Client: The target is the bacterial divalent-cation tolerance protein CutA.

Target sequence: MSEHYVLFITTGSKEEADKISRGLVEDKLAFCVNAIPGIQSTYYWEGKIHVDEEFLLIVKTRKDRYDALETWVKINHSYEVPEIIALPIEQGLPAYLSGIDDWVTKKE

Starting binder: SSEESREILRRLHRRVVMNPDMSKRELRRLIAEMRRMAPGMDDRNRELLFRVIALAEARIAAQ

Consultant: All structures and binding effects discussed here are computed predictions, not measurements.

Client: What does Leu48Ile do to the binder?

Consultant: It scores level with the starting design, which remains the current lead. In helix 3, either side chain rests against target Lys74 and Ile75, suggesting that both shapes fit. Elsewhere, binder Val17 gains contact with target Ala68 and binder Arg44 hydrogen-bonds to the target's His77 backbone, while binder Arg10 stops packing against target Asn76.

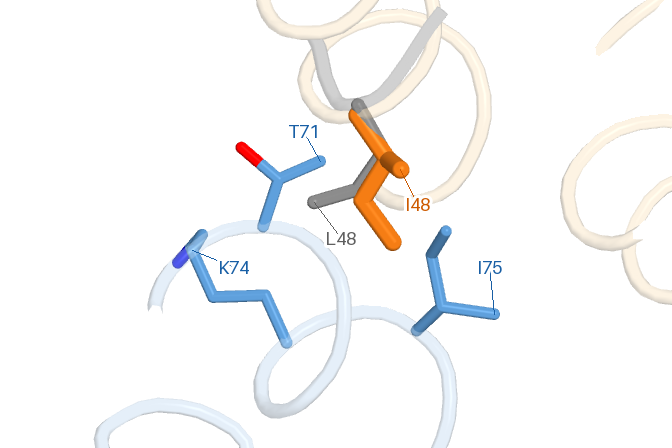
Leu48Ile, with the old side chain in gray, the new one in orange, and target Thr71, Lys74 and Ile75 in blue. Only one of the repeated predictions is pictured each time, with dashes for its possible hydrogen bonds; only those that persist from model to model count as bonds in the text.

Client: What about Arg51Trp?

Consultant: It is computed to be neutral and is not kept. This helix 3 arginine forms a salt bridge with target Glu70 but also lies against the like-charged target Lys74. Tryptophan only grazes target Thr71 and Lys74, and binder Glu47 loses its salt bridge to that lysine. Lost attraction and relieved repulsion may roughly cancel.

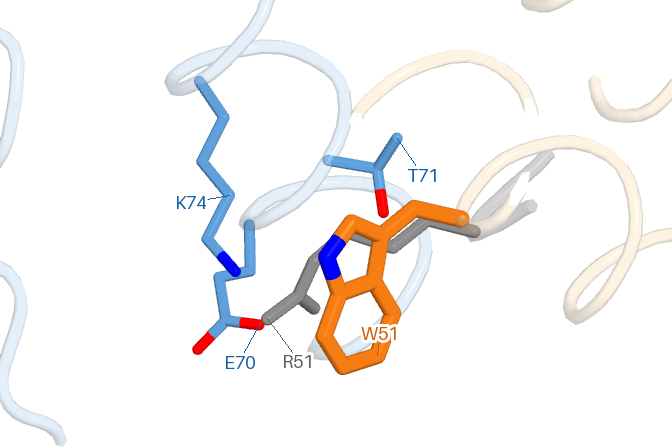
Arg51Trp beside target Glu70, Thr71 and Lys74.

Client: How does Arg6Ile/Leu9Tyr/Leu55Arg/Ala62His fare?

Consultant: This mutant is predicted to diminish binding. In the current lead, Arg6 and Leu9 of helix 1 meet target Ile75, Leu55 of helix 3 covers target Asp67, Ala68 and Thr71, and binder Ala62 has no lasting contact. The mutant cannot be placed reliably, so its contacts are unknown. Disturbed packing on both helices is plausible, but no single edit can be blamed.

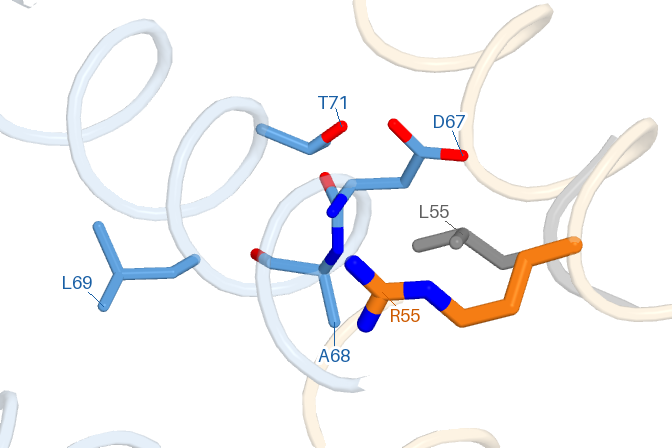
Leu55Arg, with the mutant laid onto the earlier design's pose, near target Asp67, Ala68, Leu69 and Thr71.

Client: And Ala54Gly?

Consultant: Predicted binding is essentially unchanged, so the current lead stands. Neither residue holds a contact with the target from this helix 3 position, although the salt bridge from binder Glu47 to target Lys74 disappears. Glycine generally destabilizes helices, but no clear cost shows here.

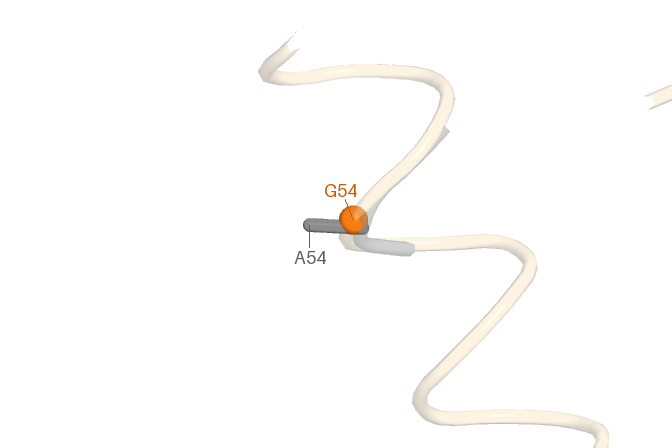
Ala54Gly, with no target residue close enough to be drawn.

Client: What happens with Arg6Glu/Leu9Met/Arg10Pro/Glu47Arg?

Consultant: It scores below the current lead. The original binder residues all reach the target: Arg6 and Leu9 touch its Ile75, Arg10 hydrogen-bonds to its Asn76, and Glu47 pairs with its Lys74. No dependable arrangement emerges for the mutant. Proline could distort helix 1, and arginine at 47 could repel the lysine, but these effects cannot be separated.

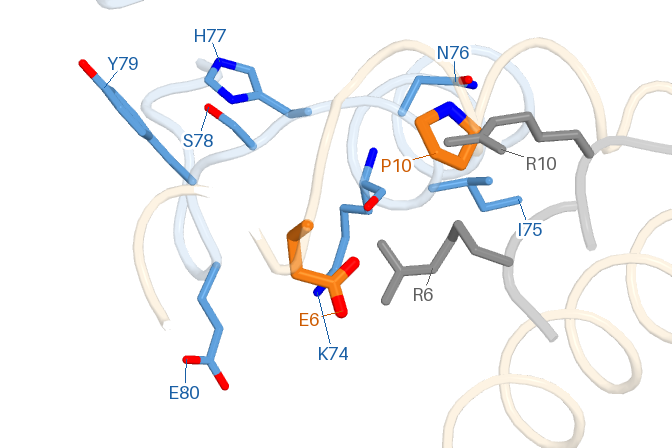
Arg10Pro and Arg6Glu, overlaid on the earlier design's pose, with target residues Lys74 through Glu80.

Client: What about Arg6Ser alone?

Consultant: That edit is computed to be unfavorable. Binder Arg6 lies against target Ile75 and hydrogen-bonds to its backbone, whereas with serine the binder's placement becomes uncertain. Serine is probably too short to supply both the packing and the hydrogen bond.

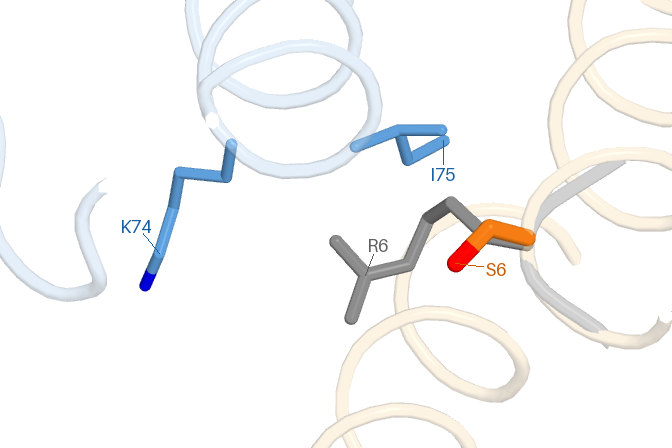
Arg6Ser near target Lys74 and Ile75.

Client: How does Met18His compare?

Consultant: It is predicted to diminish binding, so methionine stays. From helix 1, methionine leans on target Asp27 and Lys28, while the histidine mutant yields no trustworthy model of the complex. Even charged residues offer nonpolar carbons to pack against, and these may suit a hydrophobic partner better than the more polar histidine.

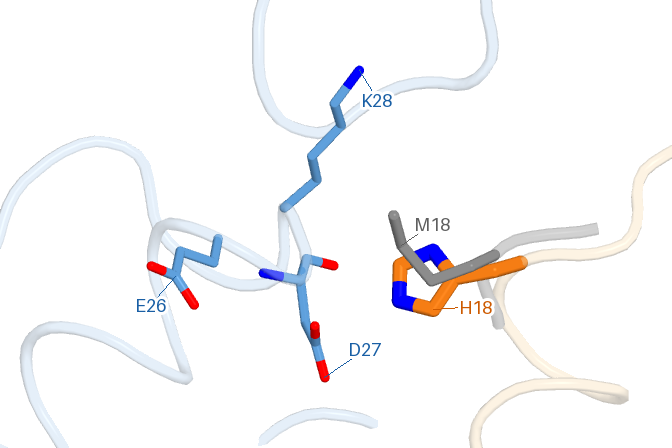
Met18His alongside target Glu26, Asp27 and Lys28.

Client: What does Gln63Glu do?

Consultant: It scores about the same as the current lead and is not adopted. This residue ends the binder chain and has no persistent target contact in either form, so the added charge seems to find no steady partner.

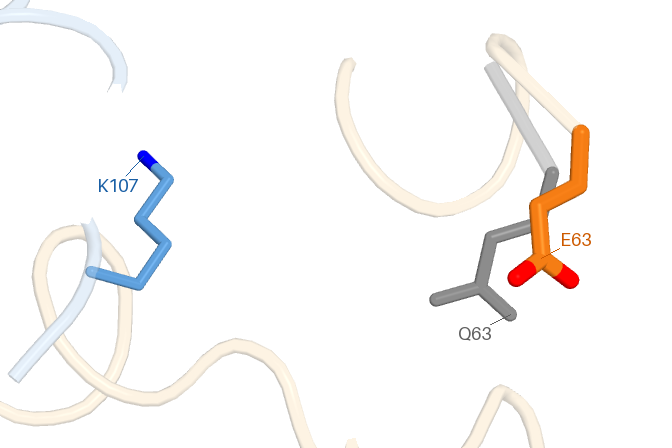
Gln63Glu, shown with target Lys107.

Client: And Ala58Asp?

Consultant: The computed effect is neutral, leaving the current lead in place. Alanine in helix 3 makes no regular contact, while aspartate brings a negative charge near target Asp67. Any repulsion appears too weak to matter, perhaps because water screens it.

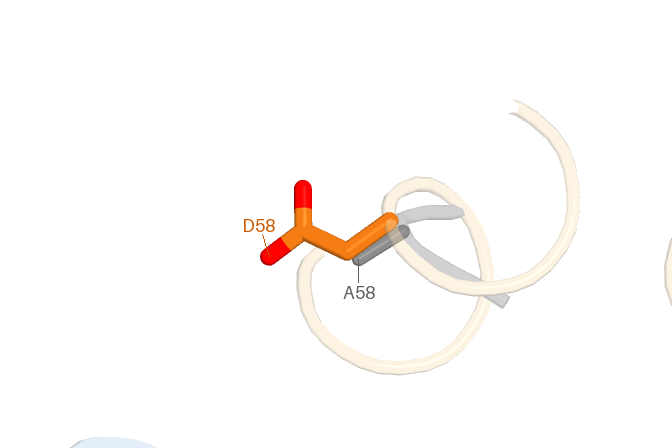
Ala58Asp, with no target residue within drawing range.

Client: What comes of Arg51Ser?

Consultant: It is predicted to boost binding, and this mutant becomes the current lead. Serine only brushes target Thr71 and Lys74. The salt bridge to target Glu70 goes, as does the one between binder Glu47 and target Lys74, but so does the positive charge crowding that lysine. Tryptophan also removes the charge without any benefit, so serine's small size or hydroxyl may matter too. The contacts alone do not distinguish the two.

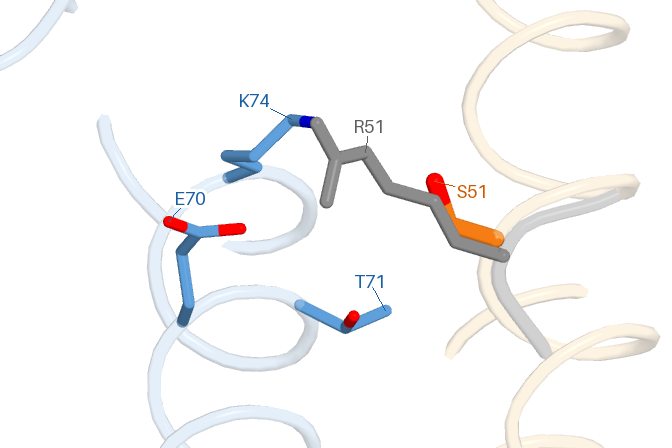
Arg51Ser opposite target Glu70, Thr71 and Lys74.

Client: How about Arg15Leu?

Consultant: This mutant scores above the current lead and replaces it, keeping Ser51. Neither arginine nor leucine at this helix 1 position consistently touches the target, so the contacts do not explain the gain. An effect on the binder's own fold or charge is possible.

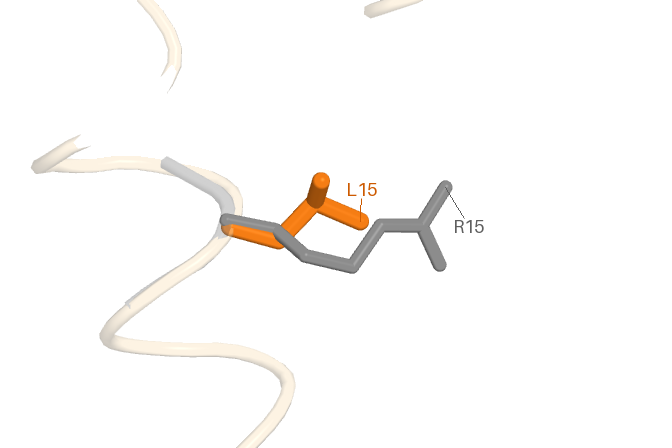
Arg15Leu, with no target residue near enough to show.

Client: What is the result for His13Phe/Met18Phe/Glu47Asp/Leu48Ile?

Consultant: The combination is computed to be favorable, and all four edits enter the current lead. In helix 1, His13 sits against target Leu29, Thr71, Trp72 and Ile75 and hydrogen-bonds to the target's Ala68 backbone. Phenylalanine gives up that bond and the leucine contact, and nestles against target Ala68, Thr71, Trp72 and Ile75, a largely nonpolar patch that plausibly suits its ring. Binder Phe18 keeps methionine's contact with target Asp27 but not Lys28.

In helix 3, Asp47 restores the salt bridge to target Lys74, and Ile48 retains leucine's partners. Binder Ser51 gains a hydrogen bond to the same lysine. Binder Arg44 gains hydrogen bonds to the target backbone at His77 and Ser78 while losing one at Glu80, and binder Leu9 leaves target Ile75. No edit can take sole credit, and Leu48Ile alone is neutral in the starting design.

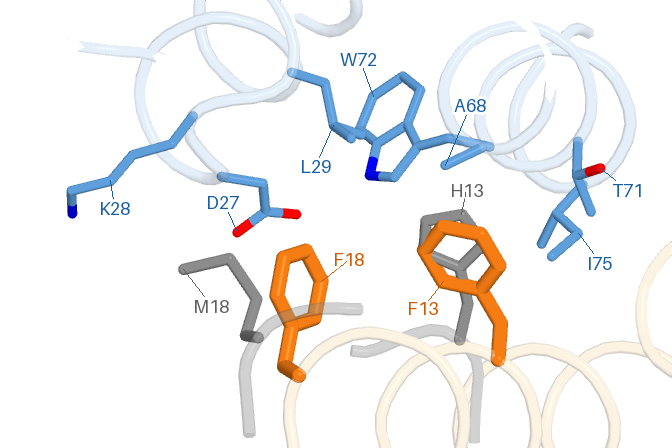
His13Phe and Met18Phe with target Asp27, Lys28, Leu29, Ala68, Thr71, Trp72 and Ile75.

Client: What does Ile48Met do from there?

Consultant: It scores far below the current lead. Methionine touches target Lys74 and Ile75 just as isoleucine does, so the contacts leave the drop unexplained. Since leucine and isoleucine perform alike, the site may prefer a compact, branched side chain to a longer, flexible one.

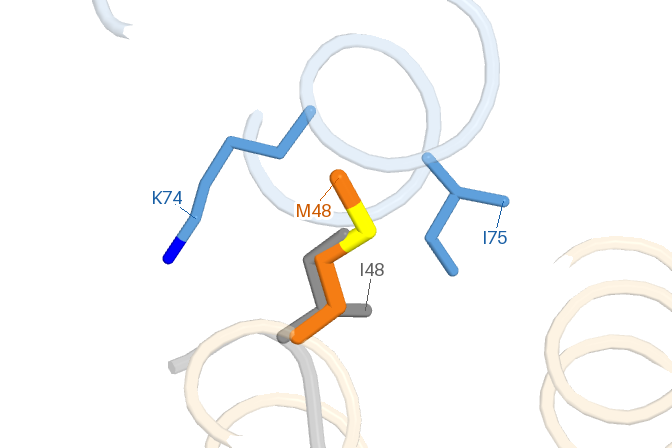
Ile48Met next to target Lys74 and Ile75.

Client: And Phe13Glu?

Consultant: This edit is predicted to diminish binding sharply. The ring that covers target Ala68, Thr71, Trp72 and Ile75 is gone, and the mutant has no reliable docked position. Burying a carboxylate on that patch would probably strip away its water without offering a positive partner.

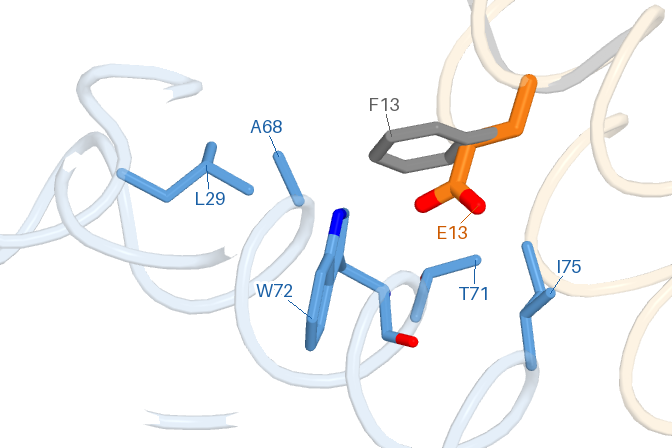
Phe13Glu, laid onto the earlier design's pose, among target Leu29, Ala68, Thr71, Trp72 and Ile75.

Client: How does Ser51Pro turn out?

Consultant: It is computed to be strongly unfavorable. Proline keeps serine's contact with target Thr71 but loses the hydrogen bond to target Lys74, although the backbone of binder Asp47 gains one to that lysine. Proline lacks the amide hydrogen that a helix relies on, so strain in helix 3 is a likely contributor.

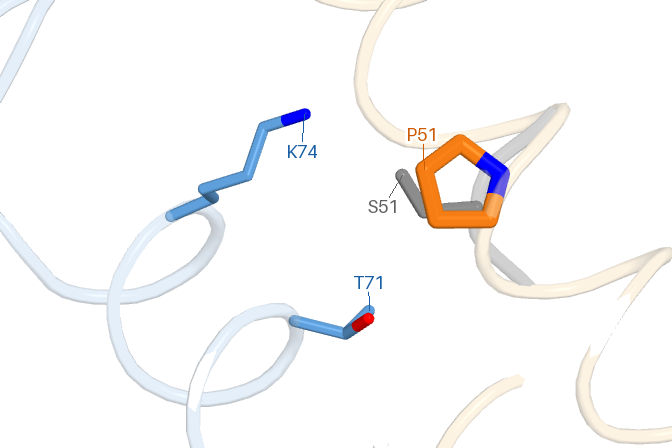
Ser51Pro facing target Thr71 and Lys74.

Client: What about Arg29Glu?

Consultant: The edit is predicted to boost binding and joins the current lead. Binder position 29 lies in helix 2 and has no stable target contact before or after, so the interface offers no direct explanation. Like Arg15Leu, it lowers the binder's net charge, which might help indirectly.

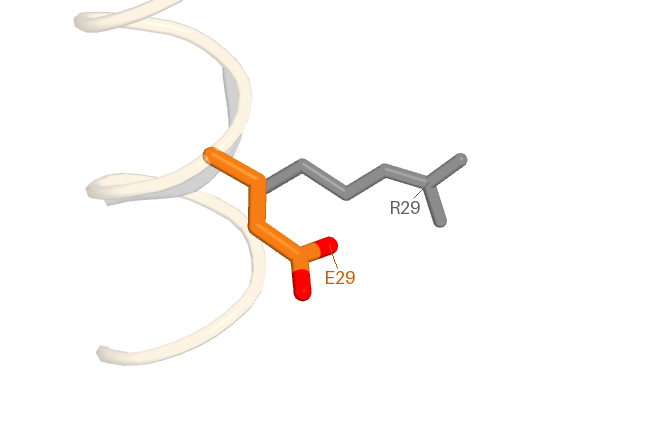
Arg29Glu, with no target residue close enough to appear.

Client: How does Arg6Leu/Arg10Tyr/Phe13Met/Ile48Arg compare?

Consultant: It scores far below the current lead and is set aside. Binder Leu6 loses arginine's hydrogen bond to the target's Ile75 backbone and hardly reaches that residue. Binder Tyr10 trades target Ile75 and Asn76 for packing on target Trp72 and a hydrogen bond to target Asp27. Binder Met13 keeps the ring's partners except target Ala68.

Binder Arg48 still meets target Lys74 and Ile75 and hydrogen-bonds to the lysine's backbone, while binder Leu9 regains target Ile75. The new contacts evidently do not compensate. A looser fit around that isoleucine and a charge at a hydrophobic position could both contribute, but no edit is isolated.

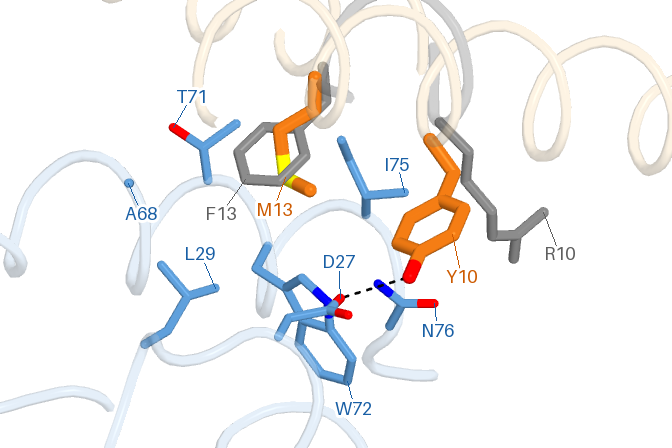
Phe13Met and Arg10Tyr with target Asp27, Leu29, Ala68, Thr71, Trp72, Ile75 and Asn76.

Client: Which design is best overall?

Consultant: The one carrying His13Phe/Arg15Leu/Met18Phe/Arg29Glu/Glu47Asp/Leu48Ile/Arg51Ser. It scores far above the start, and its interface is predicted with confidence.

Final binder: SSEESREILRRLFRLVVFNPDMSKRELRELIAEMRRMAPGMDDRNRDILFSVIALAEARIAAQ

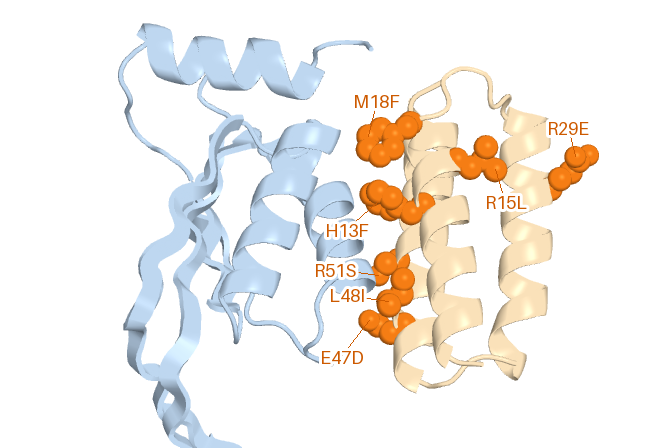
The whole final complex, with the target in pale blue, the binder in pale orange, and side chains that differ from the start as orange spheres.

Client: What does this target want from a binder?

Consultant: The predictions favor nonpolar packing from helices 1 and 3 onto the target helix bearing Ala68, Thr71, Trp72 and Ile75. On the binder, that means phenylalanine at 13 and a branched hydrophobic residue at 48, supported by Val17 and Leu55. A hydrophobic residue at binder position 18 extends the contact to target Asp27 and Leu29.

Polar contacts surround this core. Binder arginines at 6, 10, 14 and 44 reach, respectively, the target's Ile75 backbone, Asn76, Asp27 and the loop backbone from His77 to Tyr79, though only Arg6 is probed by a single edit. Target Lys74 is met by an acidic residue at 47 and a small serine at 51. Away from the interface, binder Leu15 and Glu29 are favored for unclear reasons.

The predictions argue most strongly against glutamate at 13, methionine at 48 and proline at 51, and also against serine at 6 and histidine at 18.